# A helical minibinder against the toxin ParE1/3/4

A glutamate stands among the hydrophobic side chains of a helix in ParE1/3/4, a toxin from Microcella. The site around it combined helical surface with an adjacent strand, and the starting design, an 80-residue minibinder, met it with two helices. Nothing was measured in the laboratory: all structures were predicted, and each effect was judged from the computed interface.

Target sequence: MSGAGRLLRVAAEAKDDLRQLLEWSGTSYGPGARDDYEELIEQAIMALLANPEVQGSRRRDELSRGVRSFHLRGVLRRTVSDPRHALYFRYDDRTLTLLRVLHERQDPRL

Starting binder sequence: GMLRLMLERLNGDEPDATQAFYSIMFQRYQEARESYGLTPEQVAELEEYLAEKADEYEASGGSLPFDEEALEAFLERLVQ

A model of the two together, with the target as the first chain:
């Protein structure tokens, strides 16, 4: 099935978040762990593209109108046993925009 | 992986056509891995193929859409 569905957009801040996260994972736990975490994030993005309100997706309007979060533990596959990050995003009929990727202990209002 | 390939190429203010190209590439990559059950070696070959297509896209000035038929043909050869 080709051509249908929302487009993915990645905001500049989310790019920086991802770059830092994956570099940290690679330097701290090695390239295999980095690759596993990258795949986990990719799977989360695909789940949200299919259904932005999938189980695990939470409204976060207190952060900003239309913002939702999805903690990576919501991905059903378990190549990473204890992920500690959440995706923050917005969506409409045409796009899903990834806004931030933050550790659960970080203040999302940053 | 595909996410890092995209992050190396996107600056955050790309035209809609460029965003669409990379979004489609990302989604077809994920679907191919799932549909064909690719081995790690085949995933690496697919990633190399897609990196090459991204380079061609950028060299064209961003005028060529993502060629899904060519991808299908590549995948059929890849899994023989």
């Amino acid at each position: 099935m080709s051509g249908a569905g929302r487009l993915l957009r990645v905001a500049a801040e989310a790019k920086d978040d991802l770059r830092q996260l994956l570099e940290w994972s690679g330097t701290s736990y090695g390239p295999g762990a980095r690759d596993d975490y990258e795949e986990l994030i990719e799977q989360a993005i695909m789940a949200l593209l299919a259904n932005p309100e999938v189980q695990g997706s939470r409204r976060r309007d207190e952060l900003s109108r239309g913002v939702r979060s999805f903690h990576l533990r919501g991905v059903l596959r378990r190549t990473v046993s204890d992920p500690r990050h959440a995706l923050y995003f917005r969506y409409d009929d045409r796009t899903l925009t990834l806004l931030r990727v933050l550790h659960e202990r970080q203040d999302p209002r940053l | 992986g595909m996410l890092r390939l995209m992050l190396e190429r996107l600056n955050g203010d790309e035209p809609d056509a460029t965003q669409a190209f990379y979004s489609i590439m990302f989604q077809r990559y994920q679907e191919a891995r799932e549909s064909y059950g690719l081995t790690p070696e085949q995933v690496a070959e697919l990633e190399e193929y897609l990196a090459e297509k991204a380079d061609e896209y950028e060299a064209s000035g961003g005028s060529l859409p993502f060629d899904e038929e060519a991808l299908e043909a590549f995948l059929e050869r890849l899994v023989q």

Each variant was built on and compared with the template, the best design up to that point. All mutations refer to the binder.

## The two contact helices and their periphery

The first variant combined L3N, S23L and E31F. Binder Leu3, in helix 1, had rested against target Leu18, Glu38, Ile41 and Glu42, with backbone hydrogen bonds to both glutamates. Binder Ser23, in helix 2, had lain against target Leu7 and Leu8 and hydrogen-bonded to the Leu8 backbone, while Glu31 only grazed target Met1. The predicted call was far worse, and no reliable complex emerged. Lost hydrophobic contact at position 3 or the missing serine hydroxyl could have been responsible, but these effects were not separated.

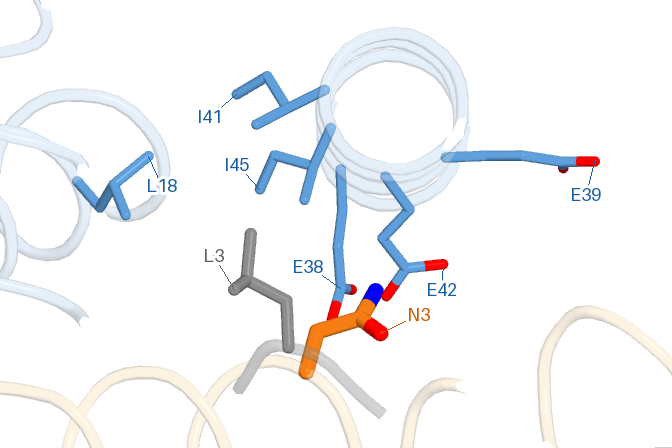
L3N is overlaid on the earlier design's pose near target Leu18, Glu38, Ile41 and Glu42, with the old side chain gray, the new one orange and target residues blue. Here and below, any dashes link polar atoms that lie close in one sampled model; only those that persist from model to model count as bonds in the text.

S60A changed a helix 3 serine that had no lasting contact with the target. This variant was no different from the template in predicted binding. The alanine also stayed clear of the target, which probably explains why the hydroxyl was dispensable.

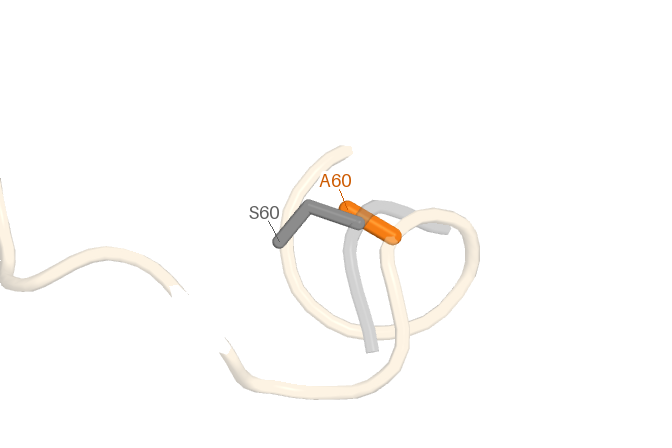
S60A is shown, with no target residue near enough to draw.

L5F, E14D and Q30W were introduced together. Binder Leu5 in helix 1 and Glu14 in the following loop had made no regular contacts, whereas Gln30 in helix 2 had hydrogen-bonded to target Glu42 and touched Met46. It appeared that the set left predicted affinity about where it was. Phe5 and Asp14 remained off the interface, while Trp30 spread across target Glu39, Glu42, Gln43 and Met46. Its broader surface may have offset the lost hydrogen bond.

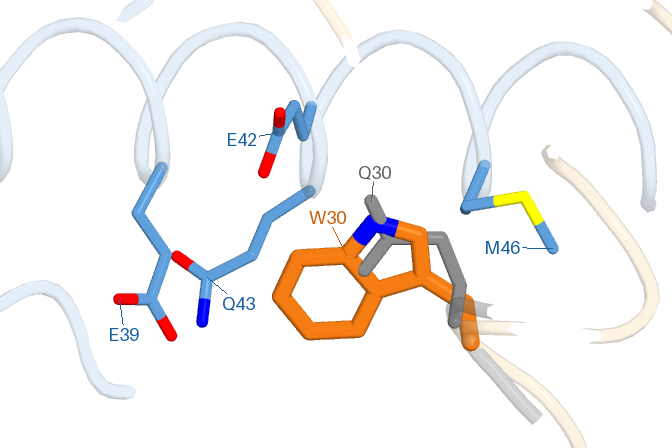
Q30W is shown with target Glu39, Glu42, Gln43 and Met46.

Another variant carried M2L, E8R and N11I. Binder Met2, just before helix 1, had formed a backbone hydrogen bond to target Glu42. Within that helix, Asn11 had a backbone hydrogen bond to target Lys15, and Glu8 had no persistent partner. When these mutations entered the template, predicted binding declined steeply and the binder could not be placed with confidence. Reversing a charge near basic target Lys15 and Arg19 may have contributed, although no mutation was tested alone.

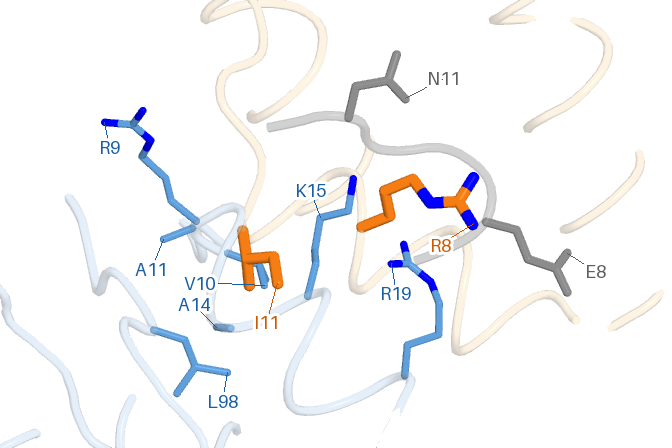
N11I and E8R are overlaid on the earlier design's pose near target Arg9, Val10, Lys15 and Arg19.

## The strand edge and the binder's amino terminus

A20M lengthened a helix 2 residue that touched target Leu7. The variant was predicted to bind about as tightly as the template. Met20 reached only the same leucine, so the longer chain seemingly found little more to cover. A salt bridge appeared between binder Glu14 and target Lys15 without evident benefit.

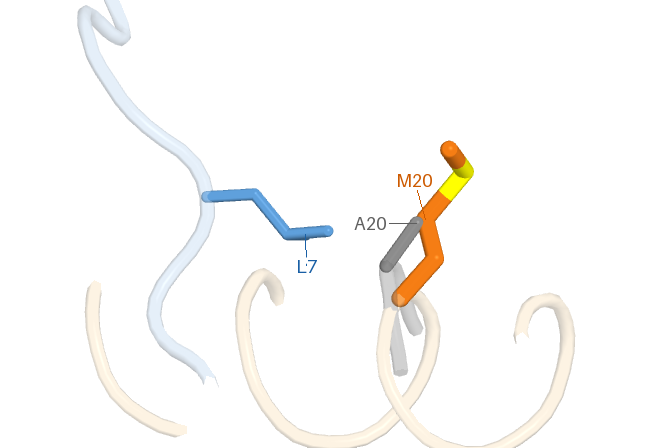
A20M is shown beside target Leu7.

M2I placed a branched side chain where binder Met2 had engaged target Glu42 only through a backbone hydrogen bond. The computed verdict was better, and M2I was carried forward. Ile2 kept that bond and also leaned against Glu42. A glutamate has a nonpolar stem beneath its charged tip, and the compact isoleucine may have suited that surface.

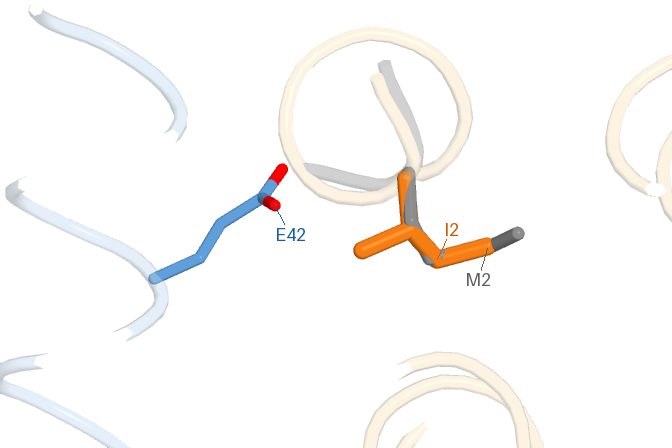
M2I is shown beside target Glu42.

S23W put a large ring in place of the binder serine that touched target Leu7 and bonded to the Leu8 backbone. The variant was a far weaker predicted binder than the template. Trp23 contacted target Leu8 and Val10 but lost the hydrogen bond. Although binder Gln27 now bonded to the Leu8 backbone, Ile2 came away from target Glu42 and Gln19 from target Arg9. These scattered losses suggested that the bulk disturbed the seating of the whole binder.

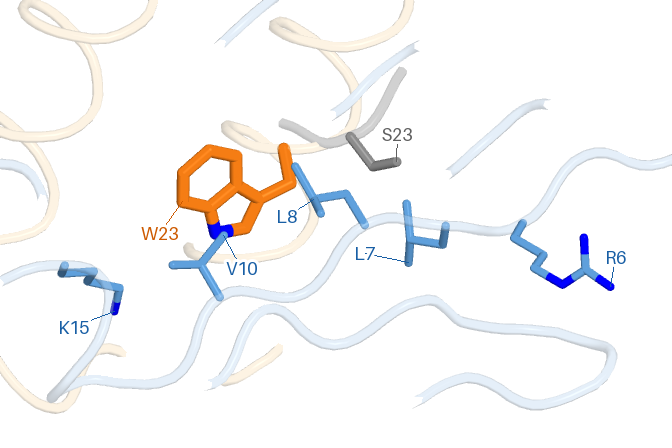
S23W is shown with target Arg6, Leu7, Leu8, Val10 and Lys15.

M6W enlarged a helix 1 methionine that had no consistent target contact. Modelled affinity seemed essentially unchanged. Trp6 reached target Leu8 and Val10, and new hydrogen bonds formed nearby, including one from binder Gln19 to the target Val10 backbone, while binder Leu10 lost its packing against target Lys15. There was apparently room for a ring here, but the added contacts brought no net gain.

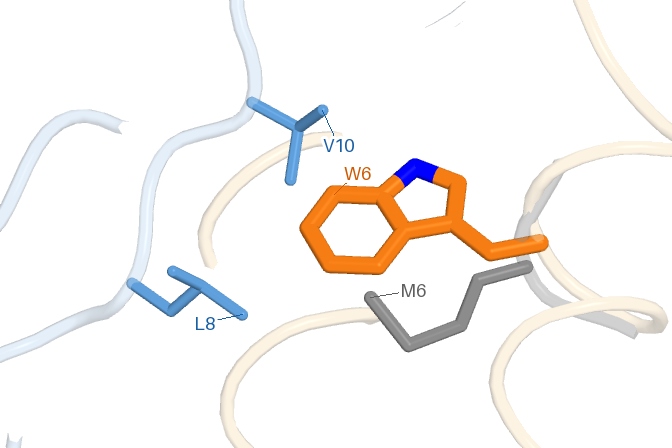
M6W is shown with target Leu8 and Val10.

## The helical surface of the target

I2L, L7Y and E31I were combined. Binder Ile2 had touched and hydrogen-bonded to target Glu42. Binder Leu7, in helix 1, had lain against target Lys15 and Leu18 with a backbone hydrogen bond to Arg19, and Glu31 had no stable contact. With these changes, predicted binding fell sharply. Leu2 retained only the backbone bond, and Ile31 found no partner. Tyr7 touched target Lys15, Leu18, Arg19 and Leu22, but binder positions 7 and 10 both lost their backbone bonds to Arg19. The ring may have been too large, though its effect was not isolated.

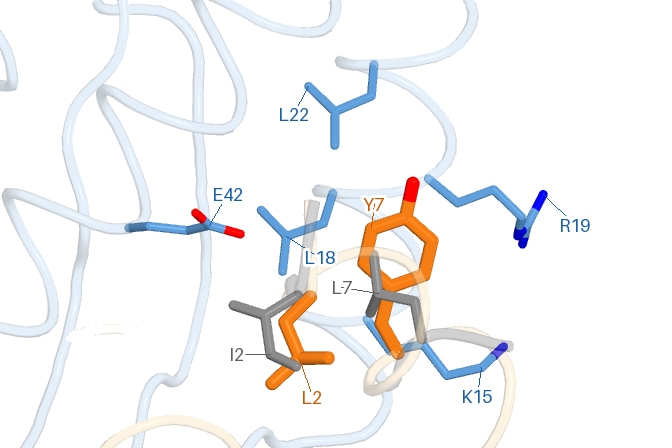
L7Y and I2L are shown with target Lys15, Leu18, Arg19, Leu22 and Glu42.

F26D replaced the helix 2 phenylalanine that nestled among target Leu8, Glu42, Ile45, Met46 and Leu49. The variant was predicted to bind far less tightly than the template, and it yielded no dependable binding mode. Aspartate probably left this hydrophobic patch unfilled while bringing a negative charge close to target Glu42.

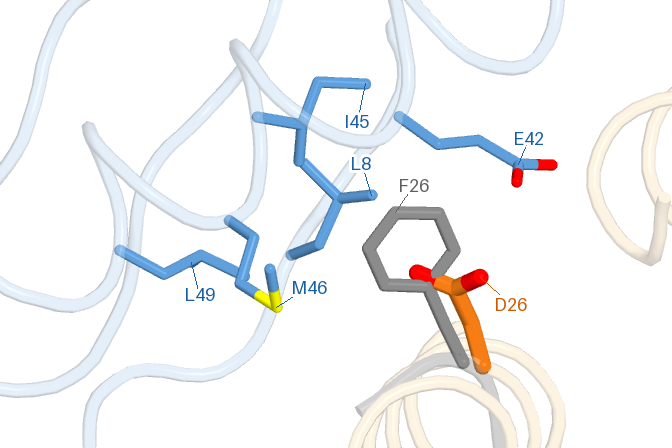
F26D is shown with target Leu8, Glu42, Ile45, Met46 and Leu49.

R4K, L7Q and S23D altered both contact helices. Binder Arg4 had touched target Leu22 and the like-charged Arg34 and formed salt bridges with Asp35 and Glu38. Binder Leu7 had covered target Lys15 and Leu18, and Ser23 had bonded to the target Leu8 backbone. The prediction was much worse, with no convincing docked structure. Lysine offers fewer hydrogen-bond donors than arginine, glutamine is more polar than leucine, and aspartate cannot ordinarily donate as serine does. Any of these could have mattered.

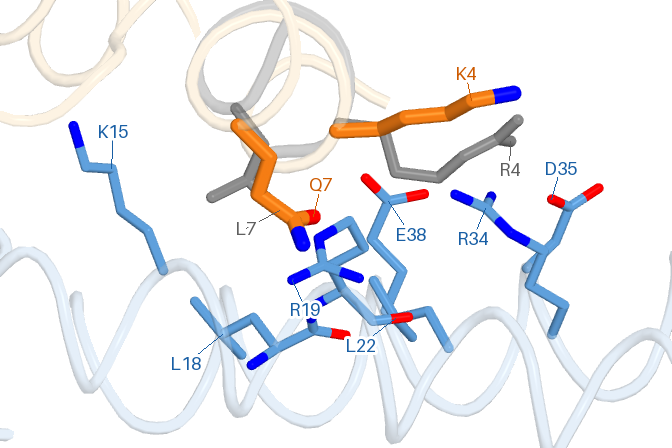
R4K and L7Q are shown with target Lys15, Leu18, Arg19, Leu22, Arg34, Asp35 and Glu38.

G1Y and I2H were joined with S23W. Binder Gly1 and Ile2 had made backbone hydrogen bonds to target Glu38 and Glu42, respectively, and Ser23 had sat against the target strand. This variant was expected to be a much weaker binder than the template, and its position on the target was uncertain. S23W had caused a large decline alone, so little could be inferred about the terminal mutations.

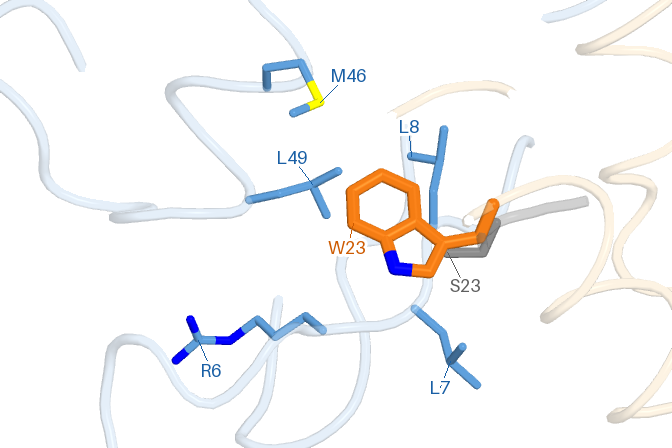
S23W is shown with target Arg6, Leu7, Leu8, Met46 and Leu49.

## Around target Lys15 and the adjacent strand

L7I accompanied the loop mutations E14D and P15S. Binder Leu7 had contacted target Lys15 and Leu18, with a backbone bond to Arg19, while Glu14 and Pro15 had no sustained contacts. The set appeared to raise predicted affinity, and all three mutations joined the template. Ile7 lay against target Lys15, Leu18 and Arg19 without that backbone bond, and the loop residues stayed unengaged. Binder Leu10 traded target Lys15 and Arg19 for Val10, and binder Gln19 bonded to the Val10 backbone. A small repositioning toward the strand may have helped, but no single mutation could be credited.

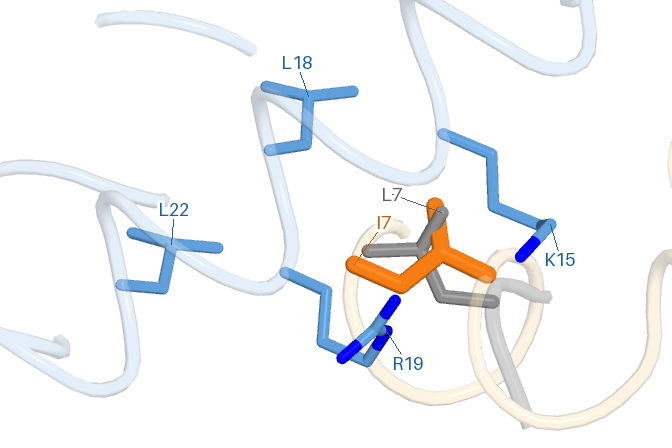
L7I is shown with target Lys15, Leu18, Arg19 and Leu22.

S23V made a modest enlargement of the binder serine that contacted target Leu7 and Leu8 and bonded to the Leu8 backbone. On its introduction, modelled binding declined greatly. Val23 touched only Leu8 and made no hydrogen bond. Despite a new salt bridge from binder Arg33 to target Glu42, binder Ile2 lost its hold on Glu42 and Leu3 parted from target Leu18. Together with S23W, this suggested that the position needed both small size and a hydrogen-bond donor.

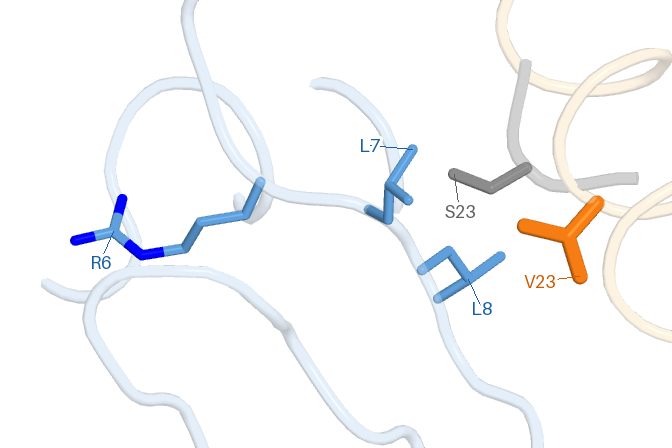
S23V is shown with target Arg6, Leu7 and Leu8.

G12K changed the glycine at the end of helix 1, which had only brushed target Ala12 and Lys15. The variant was predicted to bind more tightly than the template and replaced it. Lys12 had no regular target partner, so direct contacts did not explain the gain. Binder Asp14 acquired a salt bridge, and Leu10 a backbone bond, to target Lys15, while Gly1 lost its bond to target Glu38 and Ile2 its packing against target Glu42. Replacing a flexible glycine may have steadied the helix end and loop.

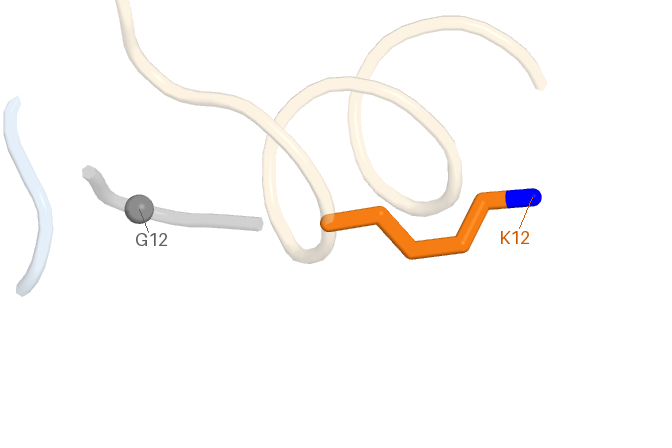
G12K is shown with the old binder overlaid on the new pose and no target residue near enough to draw.

## Around target Glu42

G1A added a methyl group to the binder's first residue, which had only skimmed target Glu38, Glu39 and Glu42. The computed call was no appreciable difference. Ala1 touched Glu38 and Glu39 and made a backbone hydrogen bond to Glu39. Such contacts at a mobile chain end probably counted for little.

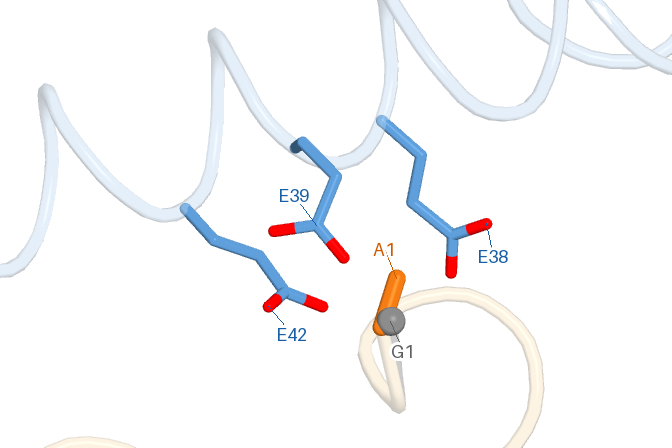
G1A is shown with target Glu38, Glu39 and Glu42.

F26W enlarged the binder ring seated against target Leu8, Glu42, Ile45 and Met46. The variant was a weaker predicted binder than the template. Trp26 kept those contacts, reached target Leu49 and hydrogen-bonded to Glu42. However, binder Ile2 lost its bond to Glu42, and binder Leu3 and Leu10 separated from target Leu18 and Val10. The larger ring seemingly gained local contact at the expense of helix 1.

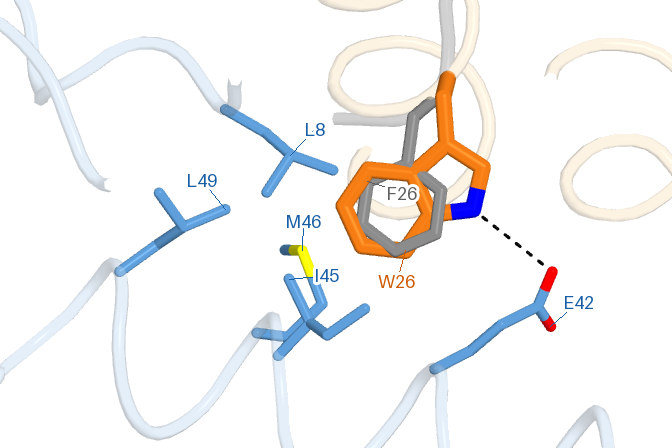
F26W is shown with target Leu8, Glu42, Ile45, Met46 and Leu49.

Q30D shortened and charged the binder residue that hydrogen-bonded to target Glu42 and touched Met46. It appeared to leave predicted affinity lower. Asp30 kept only the Met46 contact, although binder Gly1 regained its bond to target Glu38. Unlike the tryptophan tolerated earlier, aspartate offered no extra surface in exchange for the hydrogen bond, and it was probably repelled by target Glu39 and Glu42.

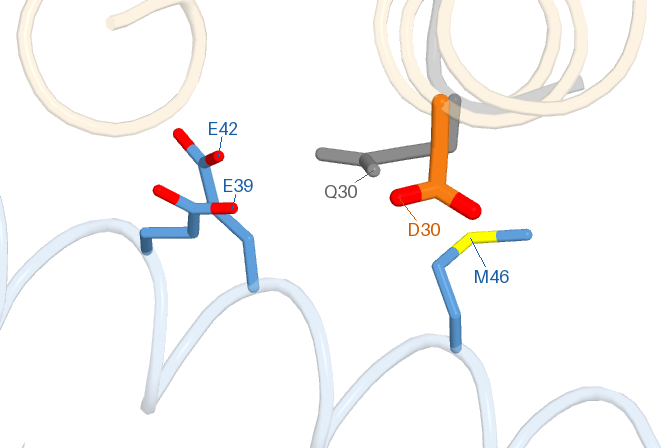
Q30D is shown with target Glu39, Glu42 and Met46.

## The resulting interface

The best design carried M2I, L7I, G12K, E14D and P15S. It had a confidently modelled interface and was predicted to bind far better than the starting design.

Final binder sequence: GILRLMIERLNKDDSDATQAFYSIMFQRYQEARESYGLTPEQVAELEEYLAEKADEYEASGGSLPFDEEALEAFLERLVQ

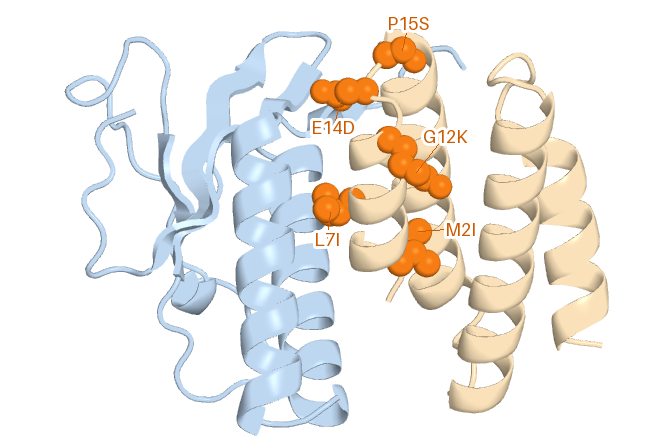
The whole final complex is shown with the target pale blue, the binder pale orange and the side chains that differ from the start as orange spheres.

The predictions favored a binder that spanned the target's strand and helices without crowding either. The clearest preferences lay in helix 2: a small serine at position 23 to bond with the target Leu8 backbone, and phenylalanine at 26 for the patch formed by target Leu8, Ile45 and Met46. Position 30 suited an uncharged side chain long enough to reach target Glu42.

At the amino terminus and in helix 1, the favored design had isoleucine at 2, leucine at 3 against target Leu18 and Ile41, and isoleucine at 7 along target Lys15, Leu18 and Arg19. Lysine was preferred to glycine at 12. Complementary charges lined the rim, with binder Arg4, Asp14, Asp16 and Arg33 pairing with target Asp35, Lys15, Arg9 and Glu39, respectively. The individual value of these pairs, and of the residues at 3 and 7, was not isolated.

The predictions argued against larger hydrophobic residues at 23, a larger ring at 26, and acidic side chains facing target Glu42. Extra contacts were not enough by themselves, particularly when they came at the cost of contacts on the binder's other helix.